The starting design is a 71-residue minibinder with three helices, set against a sigma-70 family RNA polymerase sigma factor from Armatimonas sp.

Target: MLFRKPQTTADVLRTRYLGTVLSYVATRVGTDAAEDITAEVFGAAFRALSRCPAPAPHGSEHDPARAWLFGIARHKVADHLRRPKNRETLPLPESLLAPGGPEASMERAETARALRCVLEALPELQKEALLLKYVEQLSLAEIALALGKSETAISQLLYRARQSAREHGKAYFYPEEI

Starting binder: MSERIRRLIRVGRALEELDEEYRRASRPRERLEIKAIIRRRFLFLFLFAGDGDDDDEVKKALRRIRAIQDR

Modelled complex:
Amino acid sequence: MLFRKPQTTADVLRTRYLGTVLSYVATRVGTDAAEDITAEVFGAAFRALSRCPAPAPHGSEHDPARAWLFGIARHKVADHLRRPKNRETLPLPESLLAPGGPEASMERAETARALRCVLEALPELQKEALLLKYVEQLSLAEIALALGKSETAISQLLYRARQSAREHGKAYFYPEEI
Amino acid sequence: MSERIRRLIRVGRALEELDEEYRRASRPRERLEIKAIIRRRFLFLFLFAGDGDDDDEVKKALRRIRAIQDR
Repeated sequence: MLFRKPQTTADVLRTRYLGTVLSYVATRVGTDAAEDITAEVFGAAFRALSRCPAPAPHGSEHDPARAWLFGIARHKVADHLRRPKNRETLPLPESLLAPGGPEASMERAETARALRCVLEALPELQKEALLLKYVEQLSLAEIALALGKSETAISQLLYRARQSAREHGKAYFYPEEI
Repeated sequence: MSERIRRLIRVGRALEELDEEYRRASRPRERLEIKAIIRRRFLFLFLFAGDGDDDDEVKKALRRIRAIQDR
């Protein structure tokens, strides 16, 4: 019986999560820097593979290796944004050059402006938690691992983050209450 | 229908248009850019509709948007 060569942890991370990390980084910092920062994420991950949790089977609802990788990714994004020239909000307004008619372009501009205002008003940890929860669809356990907090703390953080986001986005969604 | 619900539906409809653009785009950089826009819109929609919204049209829009993100 031939011994099957196991897929390495590095192969699993690259195969499963390269596209996911690239999308996460692009969402956070825009497409211009996304590939370079993603390469930095995987470089750091490969240098630290001895600390990577065993990946769950493919298709698992919870994967500690994914959570660990997102922990690295968020640090690399934060490092990039910490530089003064990179602390701009969403790097490209979503609607300025979007296809479609004038009405579609205006609606995209309103949404992008409202989202920018909301995200700029949130503490970084709240913003990170919201993105991991609602965009990356990580479980509460995975977010806790990625952010180095208890699940209870993440649940409370997400609650506060949603309330703050709703307050700052109120004018866009509740114009008659202004 | 409240203005809030009207705006959520419009955001959802605009997101479906972006999904069509994504499906038509062939260049990797263009696809990444459209996907980033979709993902930021997905965040915005869920922040203001959320899991607790009981409106059937909002729930339906959120299910369609989640399917787009899973692509």

The binder's second helix lies across the target, with Leu43, Phe44, Leu47 and Phe48 on a largely hydrophobic surface and several arginines alongside. The first and third helices add contacts on the flanks. All structures and outcomes here are computed, not measured, and each change in binding reflects how a structure prediction model rates the interface. Replacements are always in the binder, and each design is built on and compared with the best so far, called the reference.

What does R40G/D70N do? Binder Arg40 hydrogen-bonds to the backbone of target Thr27 and rests on Leu90 and Leu115, while binder Asp70 hydrogen-bonds to target Gln137.

Result: The pair is predicted to be tolerated, ranking about level, and the reference stays. Glycine gives up the arginine's contacts, but asparagine keeps the bond to Gln137. New packing between binder Ile37 and target Ala98 may offset the loss.

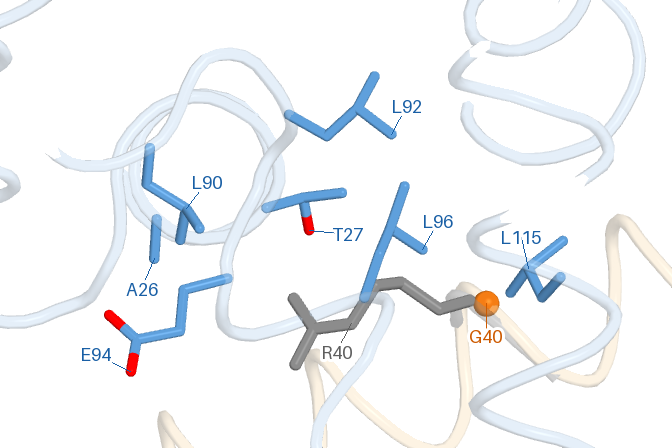
R40G near target Thr27, Leu90 and Leu115, with the old side chain gray, the new one orange and target residues blue. In every panel, a dashed line is a polar contact in that particular model; a bond that most other predictions lack is treated as absent in the text.

How does R4M/L32R fare? Binder Arg4 lies against target Phe173 and Tyr174, hydrogen-bonding to the latter. Binder Leu32 sits among target Leu22, Ala26 and Thr31.

Result: It ranks far worse, and the model cannot place it reliably. Methionine lacks arginine's hydrogen-bond donors, and Arg32 brings charge to a mostly nonpolar spot. Either could be responsible.

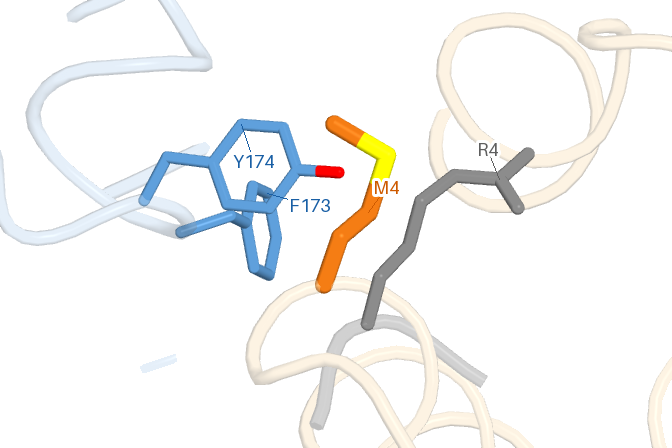
R4M beside target Phe173 and Tyr174.

What about R29Y/I37H? Binder Arg29 hydrogen-bonds to target Thr31 and forms a salt bridge with Asp32. Binder Ile37 has no consistent partner.

Result: The predicted effect is damaging. Tyr29 hydrogen-bonds to both target residues, and His37 reaches target Pro93 and Leu96. These contacts may not repay the lost charge pairing.

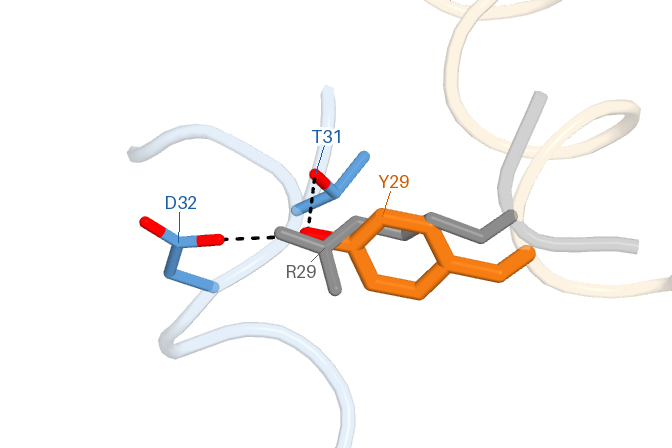
R29Y with target Thr31 and Asp32.

What happens with R7I/R29L? Binder Arg7 lies on target Tyr172 and Phe173 and hydrogen-bonds to the Tyr172 backbone. Binder Arg29 holds target Thr31 and Asp32.

Result: This design ranks far worse and has no dependable binding arrangement. Neither new side chain can hydrogen-bond, a plausible cost at either site.

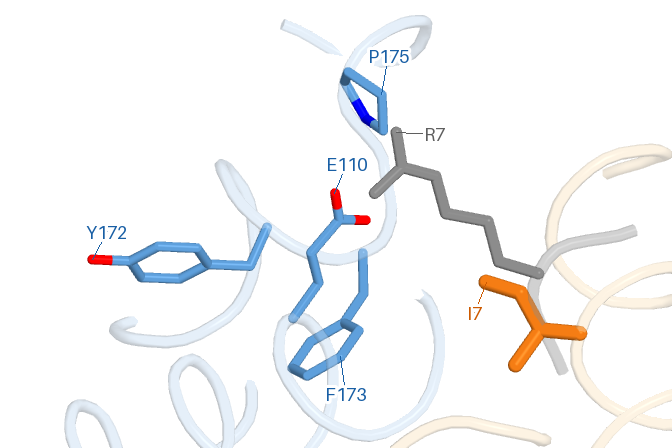
R7I near target Tyr172 and Phe173.

How does E21D/R40V compare? Binder Glu21 touches target Pro99 and pairs with Arg108, while binder Arg40 spans target Thr27, Leu90 and Leu115.

Result: It ranks worse. The shorter Asp21 keeps the salt bridge but loses Pro99, and Val40 touches Thr27 and Leu115 without a hydrogen bond. Since glycine was tolerated at position 40, losing that arginine is an incomplete explanation.

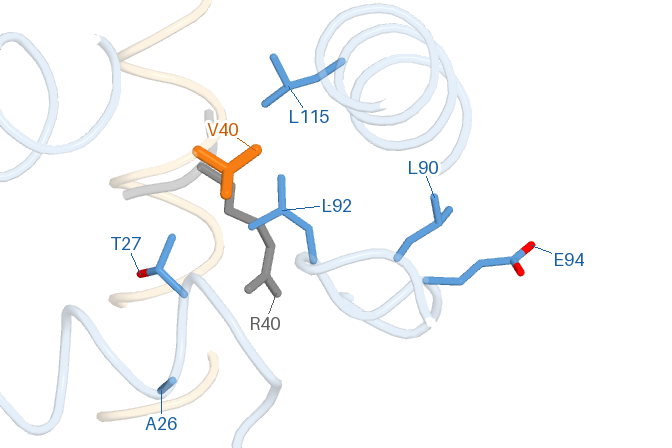
R40V among target Thr27, Leu90 and Leu115.

What comes of F46A/Q69R? Binder Phe46 rests on target Tyr134, and its backbone bonds to Arg162. Binder Gln69 hydrogen-bonds to the backbone of target Val135.

Result: The pair is predicted to be advantageous and becomes the reference. Ala46 still touches Tyr134, suggesting that a ring is unnecessary there. Arg69 lies along target Gln137 and hydrogen-bonds to it, perhaps helped by its longer reach. The gain could come from either replacement.

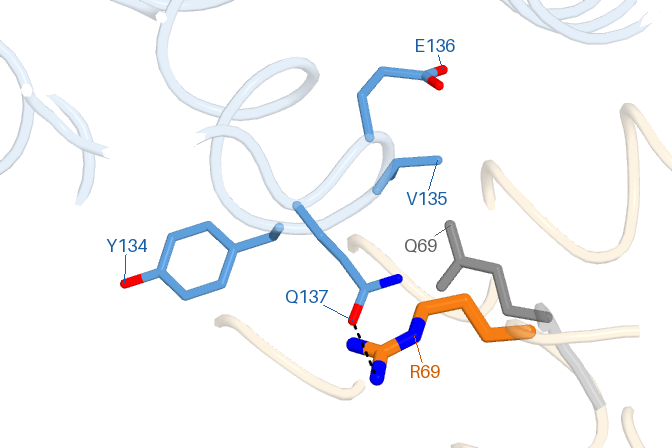
Q69R beside target Tyr134, Val135 and Gln137.

Where does R39I/R41K land? Binder Arg39 touches target Ser23 and Val135, hydrogen-bonds to Thr27 and pairs with Glu136. Binder Arg41 contacts target Glu94, Thr111 and the Arg108 backbone.

Result: It ranks far worse, with no trustworthy placement. Isoleucine cannot make Arg39's polar contacts, and lysine keeps the charge with fewer hydrogen-bonding options. Both may matter.

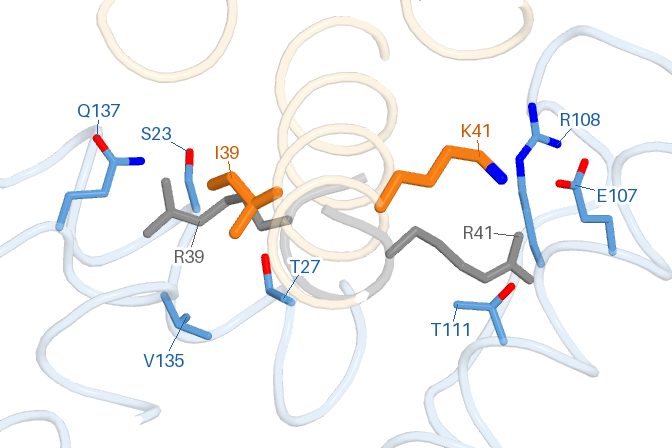
R39I/R41K near target Ser23, Thr27, Arg108, Thr111 and Val135.

What does K35H/L47V change? Binder Lys35 only grazes target Ser23. Binder Leu47 touches target Leu130 and Tyr134, with a backbone bond to Arg166.

Result: The replacements are predicted to be tolerated, with no clear gain, and are not kept. His35 hydrogen-bonds to Ser23. Val47 loses Tyr134 but retains Leu130 and the backbone bond, which may be enough.

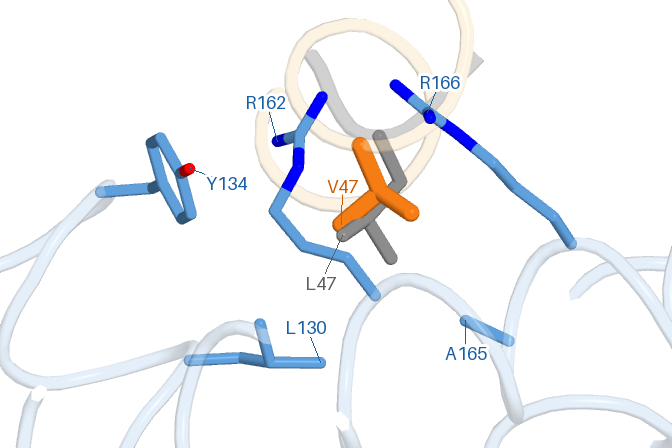
L47V with target Leu130, Tyr134 and Arg166.

How does A14I/F44L do? Binder Ala14 scarcely reaches target Arg108. Binder Phe44 sits among target Thr111, Ala114, Leu115, Tyr172 and Phe173.

Result: It ranks better and is carried forward. Ile14 lies against target Glu107 and Arg108, while Leu44 keeps Leu115 and Phe173. Binder Arg10, Arg13 and Glu17 gain salt bridges to target Glu110, Glu107 and Arg108, respectively. Together, the larger and smaller side chains may let the first helix settle more snugly.

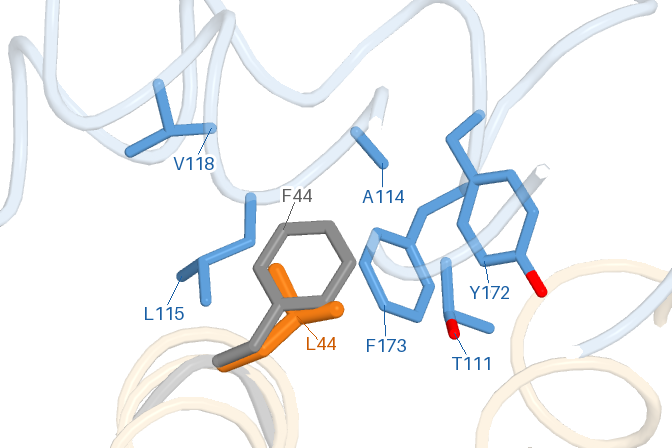
F44L among target Thr111, Leu115, Tyr172 and Phe173.

What is the effect of E21R/E30F? Binder Glu21 pairs with target Arg108, and binder Glu30 has no regular contact.

Result: The ranking is essentially unchanged, so the reference stands. Arg21 hydrogen-bonds to the backbone of target Ser95 and Leu96, and Phe30 also meets Leu96. These loop contacts may balance the lost salt bridge.

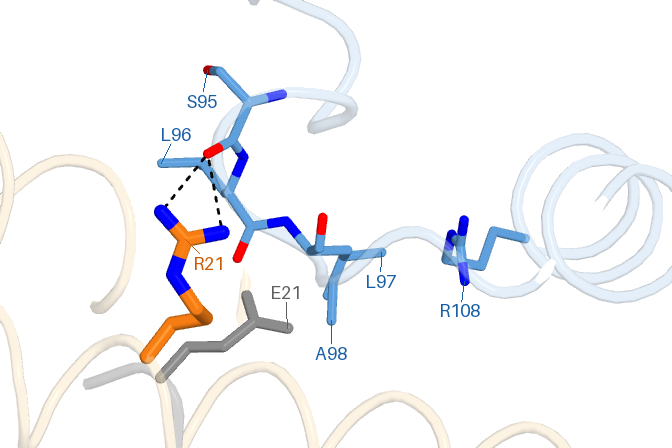
E21R near target Ser95, Leu96 and Arg108.

And E30F/R39A? Binder Glu30 has no steady partner, while binder Arg39 links target Ser23, Thr27, Val135 and Glu136.

Result: The combination is predicted to be damaging. Phe30 finds no lasting contact, and Ala39 merely touches Thr27. E30F was just tolerated in another pairing, so Arg39's lost hydrogen bond and salt bridge are the likelier cause.

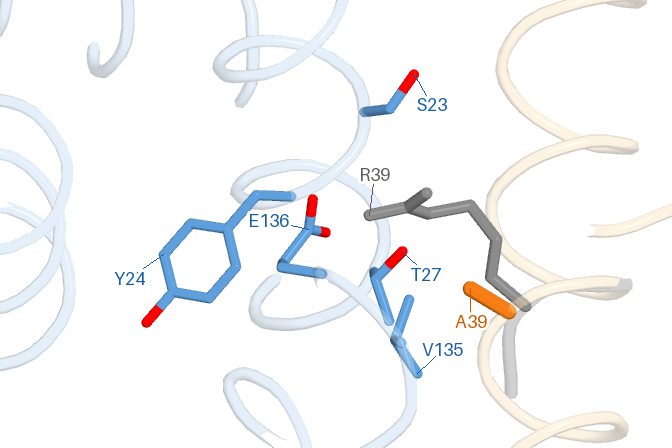
R39A with target Ser23, Thr27, Val135 and Glu136.

What follows from R7Y/R13E? Binder Arg7 contacts target Tyr172 and Phe173, and binder Arg13 pairs with target Glu107.

Result: The design ranks better and becomes the reference. Tyr7 lies against target Thr111 and Phe173 and hydrogen-bonds to the Thr111 backbone. A ring with a polar tip seems to suit this mixed surface. Glu13 has no steady target contact, although its contribution cannot be separated from the tyrosine's.

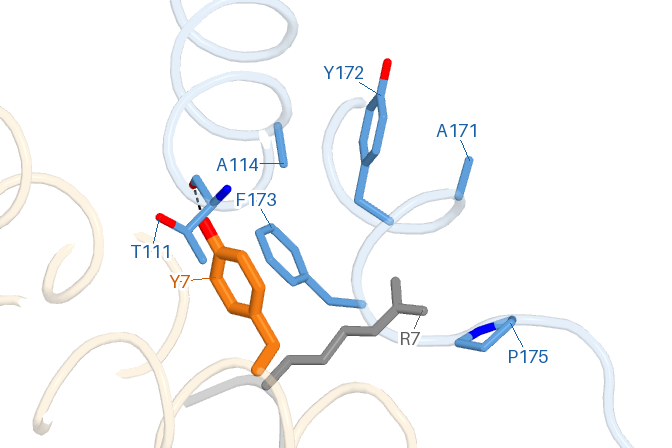
R7Y near target Thr111, Tyr172 and Phe173.

How does R40H/L45A turn out? Binder Arg40 now bonds to the backbone of target Ala26 and Thr27 and lies along Leu90 and Leu92. Binder Leu45 just brushes target Tyr134.

Result: The prediction is strongly damaging. His40 keeps the Thr27 bond but loses both of those leucines, and Ala45 makes no steady contact. The binder shifts, and its Arg4 and Tyr7 lose hydrogen bonds, so the cost may extend beyond the replaced sites.

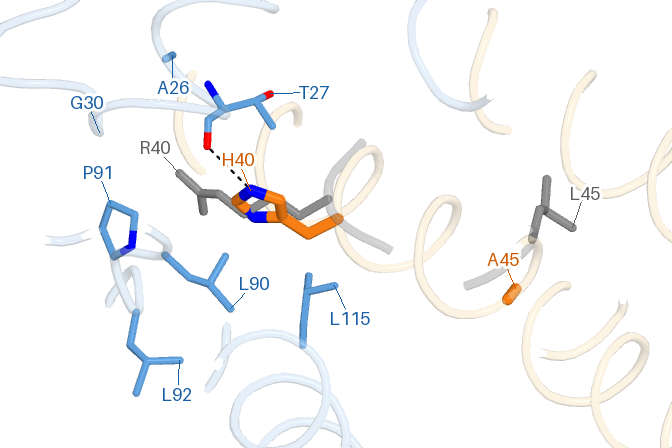
R40H/L45A with target Ala26, Thr27, Leu90 and Leu92.

What does E30F/R39A do on this newer reference? Binder Glu30 still lacks a partner, and binder Arg39 still bonds to target Thr27 and Glu136.

Result: It ranks far worse. Phe30 reaches target Leu97 and Ala39 touches Val135, but these nonpolar contacts apparently cannot replace the arginine's polar ones. Binder Tyr7 also loses its packing and backbone bond at target Thr111.

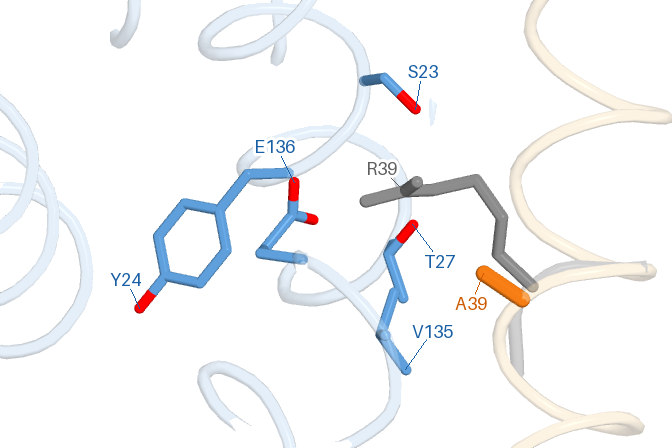
R39A beside target Thr27, Val135 and Glu136.

What about R39A/R40G? These neighboring binder arginines both hydrogen-bond to target Thr27, with Arg39 extending to Glu136 and Arg40 to Leu90 and Leu92.

Result: Removing both is predicted to be severely damaging. Ala39 touches Val135, Gly40 makes almost no contact, and the binder moves. The second helix probably loses an anchor, and glycine may also weaken the helix itself.

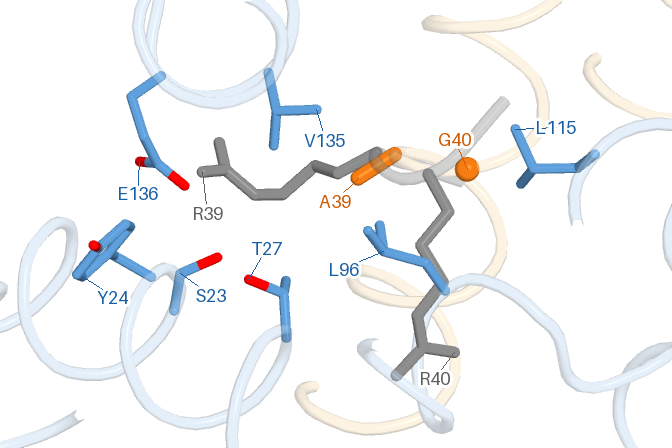
R39A/R40G near target Thr27, Leu115, Val135 and Glu136.

How does E21R/K35R compare? Binder Glu21 pairs with target Arg108, and binder Lys35 now rests on target Ser23.

Result: It ranks far worse. Arg21 only skims target Leu97, Arg35 hardly meets Ser23, and binder Glu17 also loses its salt bridge to Arg108. Unlike in the tolerated E21R design, Arg21 finds no backbone bonds to compensate, which may explain part of the drop.

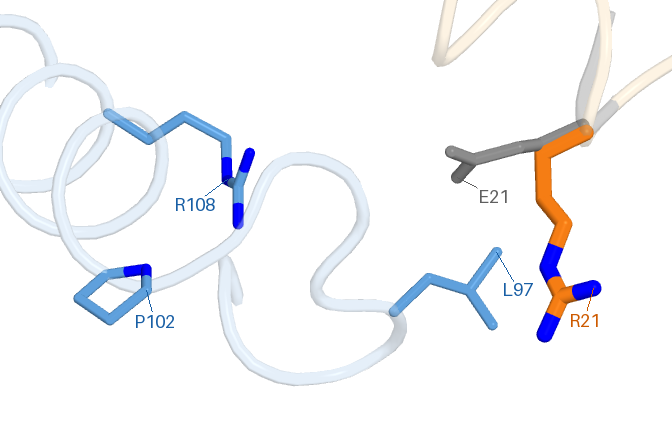
E21R near target Leu97 and Arg108.

What does R41F/F48L bring? Binder Arg41 hydrogen-bonds to target Thr111 and the Arg108 backbone. Binder Phe48 leans on target Phe173.

Result: The pair ranks worse. Phe41 contacts Thr111 and Ala112 but cannot make those hydrogen bonds, while Leu48 still touches Phe173. The lost bonds are a plausible cause, though the smaller side chain at 48 may contribute.

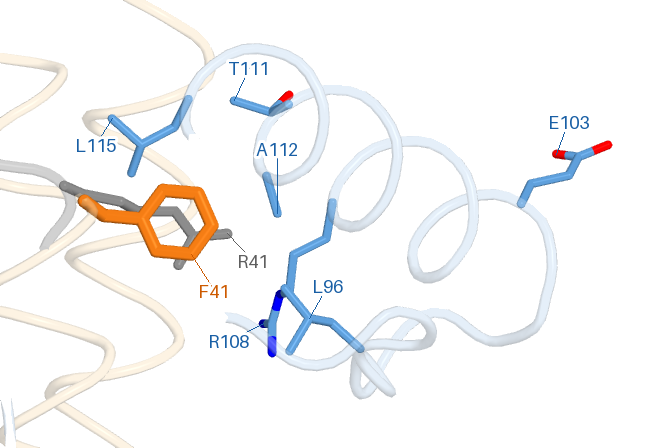
R41F with target Arg108, Thr111 and Ala112.

What happens with K35Y/R69E? Binder Lys35 touches target Ser23, and binder Arg69 hydrogen-bonds to target Gln137 and the Tyr134 backbone.

Result: This design ranks far worse, and its position on the target is uncertain. Glutamate cannot donate Arg69's hydrogen bonds and may be repelled by nearby target Glu136. The bulky Tyr35 could also interfere.

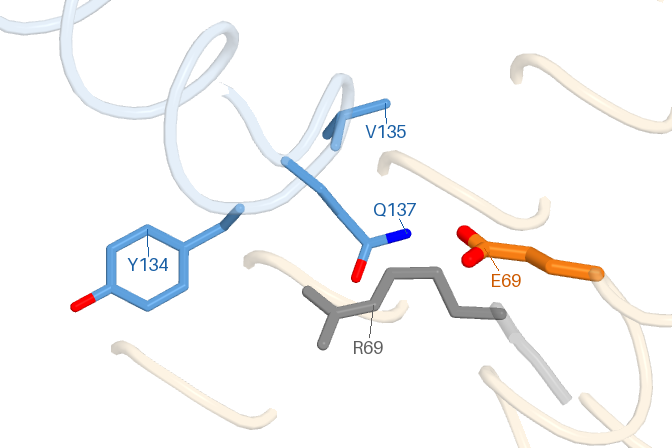
R69E, overlaid on the reference's pose, beside target Tyr134, Val135 and Gln137.

The best design overall carries R7Y/R13E/A14I/F44L/F46A/Q69R. It ranks far better than the start, with a confidently predicted interface.

Final binder: MSERIRYLIRVGEILEELDEEYRRASRPRERLEIKAIIRRRFLLLALFAGDGDDDDEVKKALRRIRAIRDR

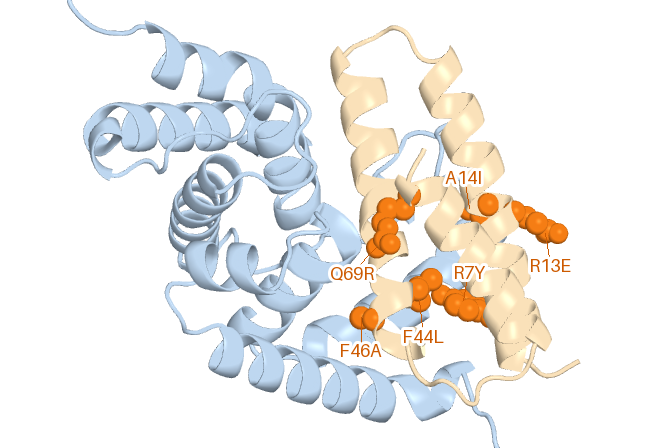
The final complex, with the target pale blue, the binder pale orange and side chains that differ from the start as orange spheres.

The predictions favor a nonpolar center on the binder's second helix, held in place by polar contacts. Binder Leu43, Leu44, Leu47 and Phe48 cover the patch around target Leu115, Leu130 and Phe173. Bulk is not essential throughout, since leucine at 44 and alanine at 46 belong to improved designs. On the first helix, the favored combination includes tyrosine at 7 against target Thr111 and Phe173, isoleucine at 14 against Arg108 and Thr111, and glutamates at 17 and 21 facing Arg108.

Around that center, the predictions favor binder arginines at 29 for target Asp32, at 39 for Thr27 and Glu136, at 41 for Thr111 and the Arg108 backbone, and at 69 for Gln137. Arg39 has the most repeated support, as every design lacking it ranks worse, while the evidence for Arg40 is mixed. The changes to avoid are trading these arginines for side chains that lose their polar contacts, putting charge at binder Leu32, and placing an acid at 69. Because replacements come in pairs, each single-position preference remains an inference.